# Nanobody design against a MarR family regulator

The target is a bacterial DNA-binding transcriptional regulator of the MarR family.

Target sequence: MNSRKFFYDFGKALYHVDSFYDEFAKQSNVSSSLLWVLYALNDGNSHTQIEISNDWELPKTTVNTVIKDIQKEGYVELVPIKGKRREMSIVLTESGKAFADNVLSDLYRKEEEVFKLLSPKEQEIVMVLEKLARKLKEED

Starting nanobody, numbered sequentially along the chain: QLQLVESGGGLVQAGGSMRLSCAASGSIINLVFGWHRQAPGKQRELVAAIGQTRTYYDDSVKGRFTISRDNTKNTVYLQMNSLKVEDTAVYYCARLGPDEDDEDYWGQGTQVTVSS

Predicted structure:
Amino acid sequence: MNSRKFFYDFGKALYHVDSFYDEFAKQSNVSSSLLWVLYALNDGNSHTQIEISNDWELPKTTVNTVIKDIQKEGYVELVPIKGKRREMSIVLTESGKAFADNVLSDLYRKEEEVFKLLSPKEQEIVMVLEKLARKLKEED
Amino acid sequence: QLQLVESGGGLVQAGGSMRLSCAASGSIINLVFGWHRQAPGKQRELVAAIGQTRTYYDDSVKGRFTISRDNTKNTVYLQMNSLKVEDTAVYYCARLGPDEDDEDYWGQGTQVTVSS
């Protein structure tokens, strides 16, 4: 295997995985951006917009728009961060958790079914992907 | 376009109490509001904030100030007790957006003066 073959096949594999999530969002009547913001927030922790944008490679303006929309619906609460002038931590409300679970429950179920098909060694692919992303970006 | 009008400021002796009100032109449900203050020559600072279920207080006012809301009256309050001369400032009510780049909606401010 040479580098050209490897990265060509790698790119196709990534797009196939991504296309599943895009189709899931479409069938769930949510935008892909909303799907990923809910996915990011539904880990039981609080997050900032900057963290969501950086961790999930979403444009800052896109994250801002989604957060404002779901705040208006009562799905998130914004909490000032001590020592930060205007940056806020974002947490799902009880109704936001219910909404996120409703949107994501079938996705989690599918992910669990697929996860069971992976050996423990194959599950280590996450660390390989993180290394590749870091090495590719070092030329900023 | 949410509009905010502050009231309740004035002159008070140190150790006294005062309640500020922030009347909104529309529903405040699910929104986050902050009371900020600006003393002469200083930058505006967040004093207290209130969301759906949570409140925030700056350390300088914790235990002395209480922020509250009445969703049926579309009003946010700041109860200020045990006032100190250093609390003297123009107090502003603001609807706070999700990050620092968002346009916040501000009232015109109300003067609070604490005399020794």

All structures and binding effects here are computed rather than measured, and may be mistaken.

## 1. Q52I

Binder Q52, in CDR2, hydrogen bonds to target E77 through its backbone. If you make Q52I, predicted binding goes up sharply. Isoleucine keeps that bond and also lies against E77, so a compact, branched side chain probably fits this strand better than a flexible amide. This candidate becomes the template for further replacements.

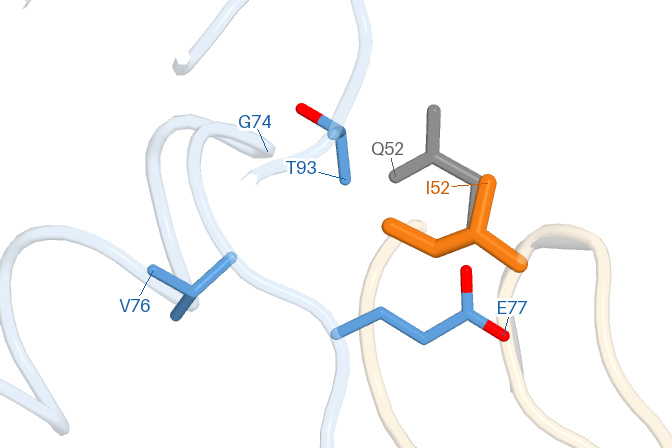
Q52I, with the old side chain gray, the new one orange, and target G74, V76, E77 and T93 blue. Here and below, any dashes link polar atoms that lie close in one sampled model; the discussion ignores those that don't recur across predictions.

## 2. R54N

Binder R54, also in CDR2, makes a backbone hydrogen bond to target E77 and rests against both E77 and V79. If R54N is introduced, the predicted verdict is impairment. Asparagine retains these contacts and even adds a hydrogen bond to E77. That may not repay the loss of arginine's reach and positive charge beside an acidic residue.

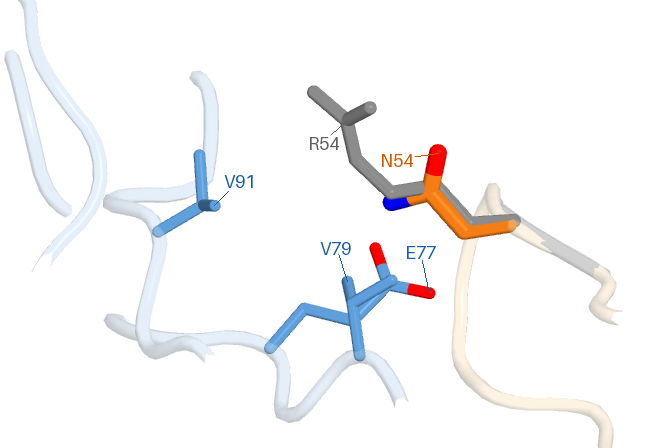
R54N beside target E77, V79 and V91.

## 3. G97T

In CDR3, binder G97 only grazes target L78 and M88. Of the template and the G97T candidate, the better predicted binder is the template, by far. Threonine meets target K68, but binder E100 loses its backbone pairing with target R86, and binder D102 its hydrogen bond to target N64. The branched side chain seems to disturb the loop around it.

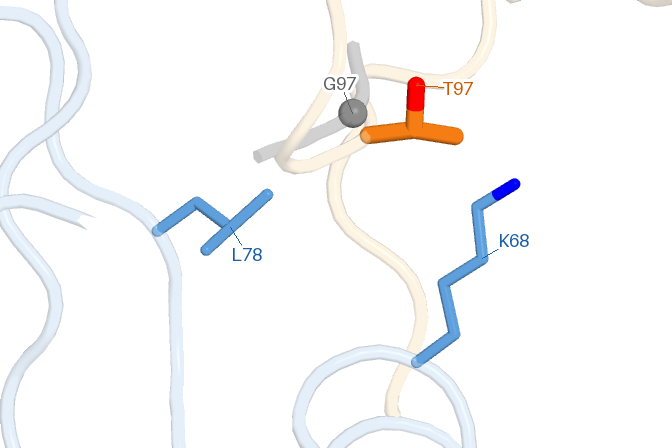
G97T with target K68 and L78.

## 4. Y56L

The CDR2 residue Y56 sits against target P80. Here is how Y56L fares: it is predicted to bind much worse. Leucine still touches P80, and binder V32 picks up target M88. However, binder E100 loses its backbone bond to target R86, and binder D102 lets go of target N64 and K68. Aromatic rings stack well on proline, and this one may set the angle at which CDR3 meets the target.

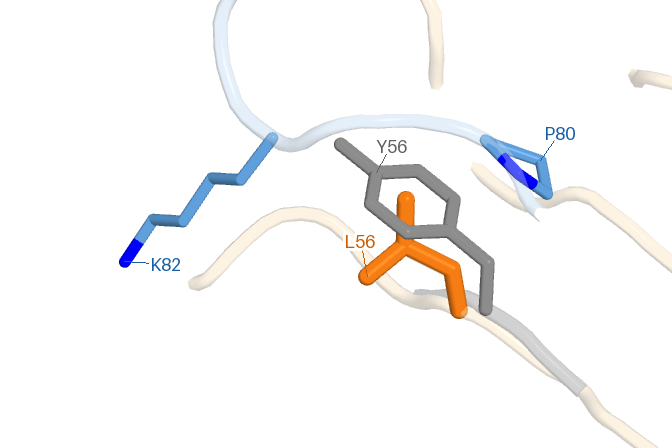
Y56L near target P80 and K82.

## 5. G97E

Back in CDR3, binder G97 lies at the edge of target L78 and M88. If you make G97E, modelled binding drops steeply. Glutamate only brushes target K68, L78 and M88, forming no salt bridge. Binder R54 gains contact with target V91, but the bond from binder E100 to target R86 is lost again, suggesting that the loop needs glycine's small size or backbone freedom.

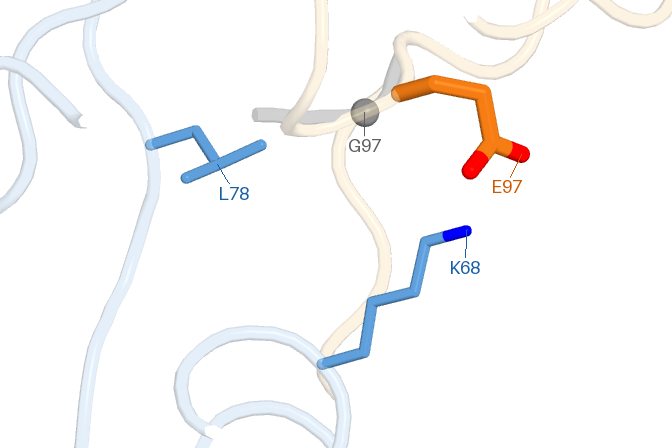
G97E with target K68 and L78.

## 6. L31Y

Binder L31, in CDR1, hardly reaches target Q71. With L31Y introduced, the computed verdict is improvement. Tyrosine settles against Q71 on its helix, and binder Y56 gains contact with target K82. The longer, flatter side chain probably bridges a gap that leucine leaves open. Y31 joins the template.

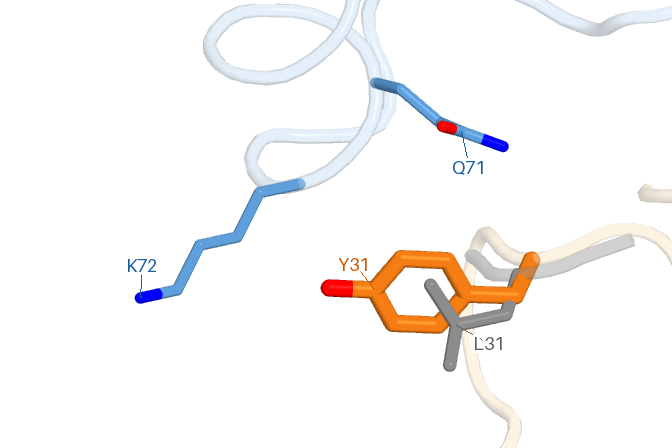
L31Y beside target Q71 and K72.

## 7. N30D

Next door, binder N30 hydrogen bonds to the backbone of target K72 and rests on target G74. Between the template and N30D, the prediction strongly favors the template. The candidate has no reliable modelled pose, so its contacts cannot be read. One plausible cause is that asparagine can donate a hydrogen bond to a carbonyl at the helix end, whereas aspartate cannot and would be repelled.

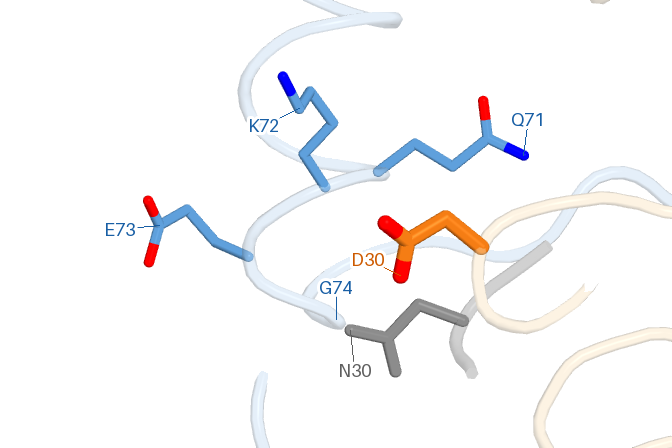
N30D with target Q71, K72, E73 and G74.

## 8. E100L

Binder E100, in CDR3, leans on target R86. The story with E100L is that it is expected to bind about as well. Leucine makes only a glancing contact with R86, and binder Y56 slips off target K82. The glutamate side chain apparently contributes little, but with nothing gained the template keeps it.

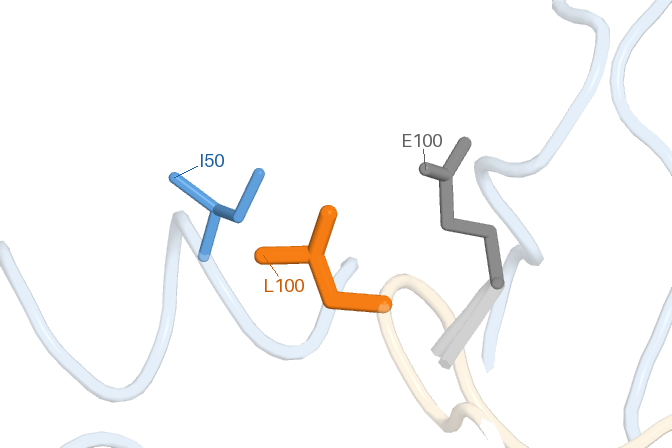
E100L with target I50, the old binder superimposed on the new pose.

## 9. G97L

Binder G97 still just skims target L78 and M88. Make G97L, and predicted binding goes down. Leucine finds only marginal contact with target L78, R86 and M88, while binder A49 and Y56 lose target P80 and K82, respectively. The extra bulk seems to unsettle the interface without finding a pocket.

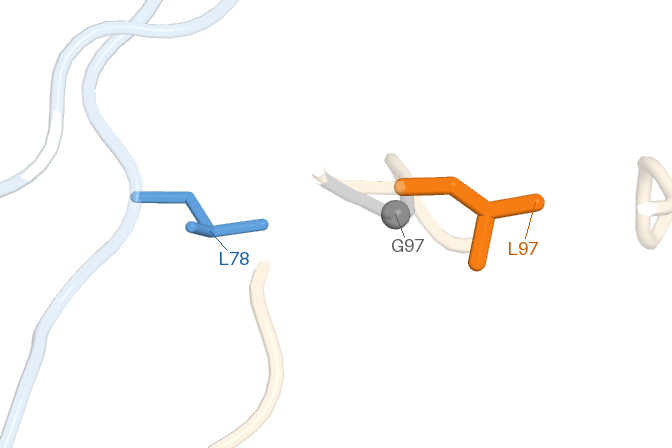
G97L beside target L78.

## 10. P98A

The adjacent CDR3 residue, P98, contacts target Q49, I67, K68 and L78. If P98A is introduced, the prediction is an improvement. Alanine keeps the K68 contact and hydrogen bonds through its backbone to Q49, while binder N30 gains a backbone bond to target Q71. Removing the proline ring frees an amide NH and relaxes the backbone, which may outweigh the lost packing. A98 is carried forward.

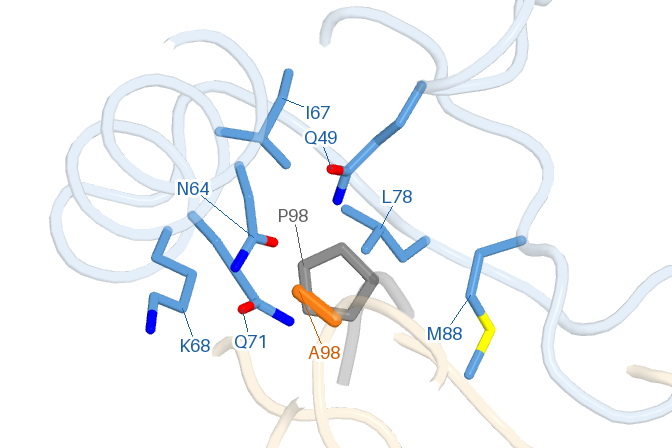
P98A among target Q49, N64, I67, K68, Q71, L78 and M88.

## 11. T53H

In CDR2, binder T53 hydrogen bonds to target E77 through both backbone and side chain. Of the template and T53H, neither is clearly the better predicted binder. Histidine keeps only the backbone bond, which suggests that the hydroxyl's bond is worth little here. The template is unchanged.

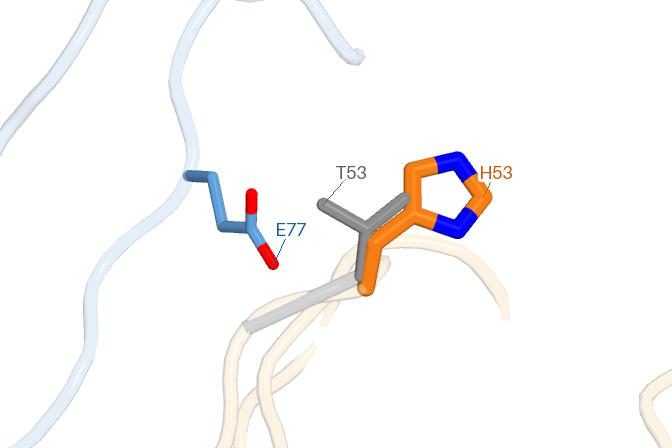
T53H beside target E77.

## 12. T53D

Binder T53 again starts out bonded to target E77. As for T53D, it is predicted to bind worse. Aspartate keeps the backbone bond, touches target T93 and hydrogen bonds to the backbone of target E94, but sits close to the negative charges of E77 and E94.

Binder I52 trades target E77 for G74 and T93, and binder A98 gains target L78. Meanwhile binder N30 loses its bond to target Q71, and binder R54 leaves target V79. Repulsion and lost contacts probably outweigh the gains in this setting, and T53 stays.

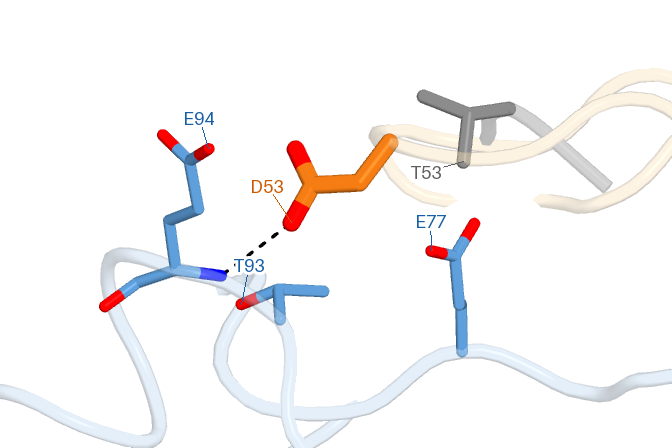
T53D with target E77, T93 and E94.

## 13. V32T, T53D and L96R

In the binder, V32 of CDR1 touches target L78, T53 bonds to target E77, and L96 of CDR3 rests on target M88. If you make V32T, T53D and L96R together, predicted binding goes up.

T32 keeps its contact with L78 and adds a hydrogen bond to that residue's backbone. D53 makes the same contacts as it does alone, including the close approach to like charges. R96 bonds to the backbone of target R85 and lies along target R86, despite their shared positive charge. Binder framework residues Q43 and R44 also engage R85, and binder I52 gains target G74. Binder N30, R54 and Y56 give up contacts with target Q71, V79 and K82, respectively.

New bonds to the target backbone may explain the gain. Since T53D alone is unfavorable, one or both of its companions probably matter, but their shares cannot be separated. All three enter the template.

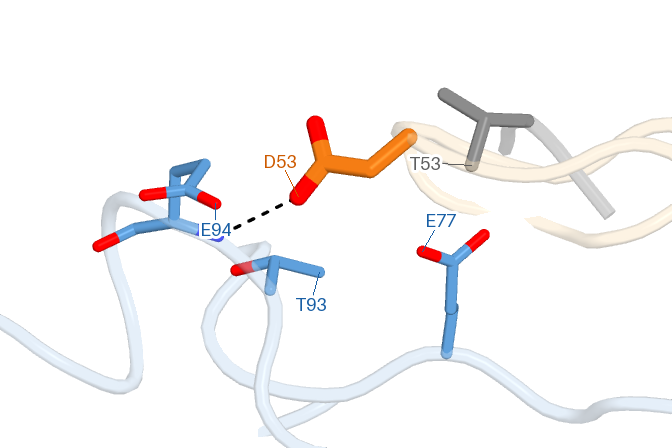
T53D, one of the three replacements, with target E77, T93 and E94.

## 14. G97L

In this template, binder G97 makes a backbone hydrogen bond to target R86. If G97L is introduced now, the computed verdict is severe impairment. Leucine loses that bond and scarcely reaches target L78. Binder R96 and A98 find new contacts around target R86, M88 and I90, but binder R44, A49 and I52 lose contacts with target R85, P80 and E77. Again, a side chain here appears to force a costly rearrangement.

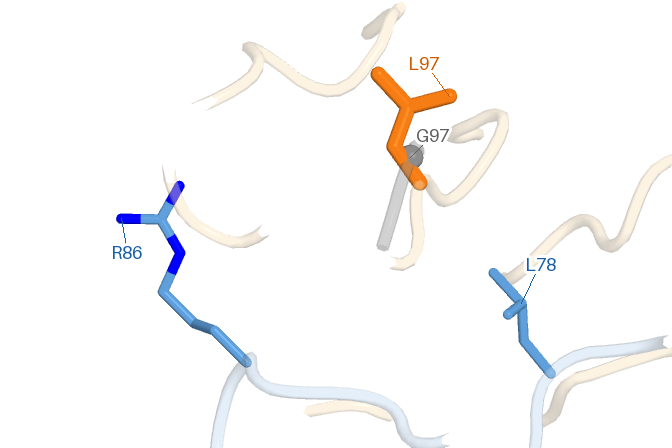
G97L with target L78 and R86.

## 15. D53V

Binder D53 bonds to target E77 through its own backbone, touches target T93 and accepts a hydrogen bond from the backbone of target E94. Of the template and D53V, the template is much the better predicted binder. Valine removes the charge conflict but retains only the E77 bond. The pose shifts, and binder T32, Q43 and I52 lose their packing against target L78, R85 and G74. Although aspartate is unhelpful in the earlier template, the present arrangement seems to rely on it as an anchor.

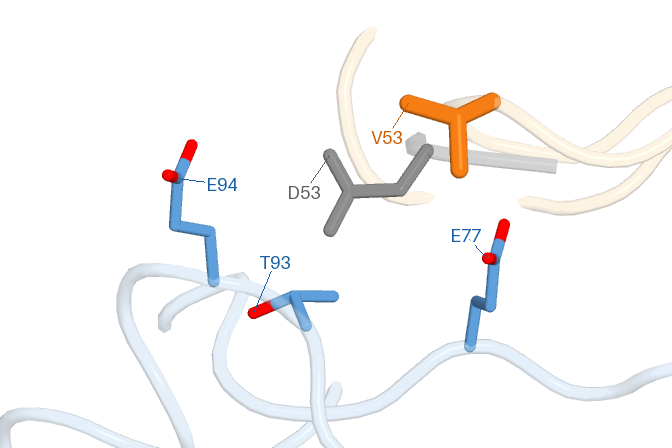
D53V with target E77, T93 and E94.

## 16. R54W

Binder R54 now lies against target E77 and V91, forms a salt bridge with E77 and bonds to the backbone of target L92. Here is the upshot for R54W: it is expected to bind worse. Tryptophan hydrogen bonds to E77 and covers target E77, V79 and P80, but lacks the salt bridge and the L92 bond. Binder D102 gains a backbone bond to target R86, while binder T32, A49 and I52 all lose packing. As with asparagine, the likely cost is losing a long, positively charged side chain, so R54 stays.

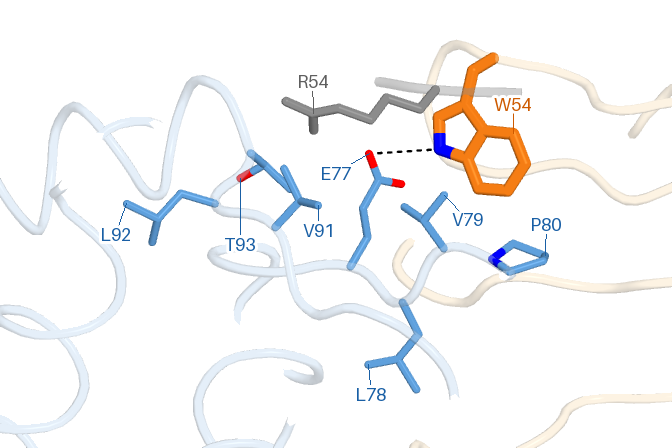
R54W among target E77, L78, V79, P80, V91, L92 and T93.

## The final design and what the target favors

The best design is candidate 13, which carries L31Y, V32T, Q52I, T53D, L96R and P98A and is predicted to bind far better than the starting nanobody.

Final sequence: QLQLVESGGGLVQAGGSMRLSCAASGSIINYTFGWHRQAPGKQRELVAAIGIDRTYYDDSVKGRFTISRDNTKNTVYLQMNSLKVEDTAVYYCARRGADEDDEDYWGQGTQVTVSS

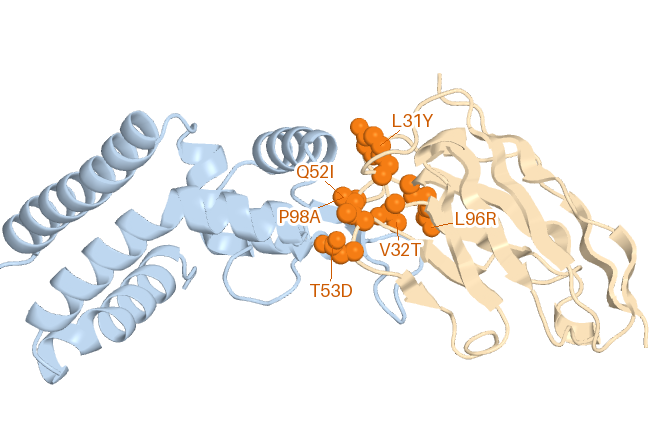
The final complex, with the target pale blue, the binder pale orange and side chains that differ from the start as orange spheres.

Along the target strand around E77, the predictions favor a CDR2 with a branched hydrophobic residue at 52 and arginine at 54, plus an aromatic ring at 56 against target P80. In CDR1, they favor a neutral amide at 30 for the backbone of target K72, and tyrosine at 31 against target Q71. Binder T32, D53 and R96 are favored as a set, each offering a polar side chain to the target backbone.

For CDR3, the predictions prefer small residues, glycine at 97 and alanine at 98, while position 100 tolerates leucine. Binder D99, D101, D102 and D104 meet the basic target residues K60, K68 and R86 in the model, though no replacement tests them.

The replacements to avoid, on these predictions, are any added bulk at binder 97, an acid at 30, leucine at 56, a neutral residue at 54, and valine at 53 once T32 and R96 are in place.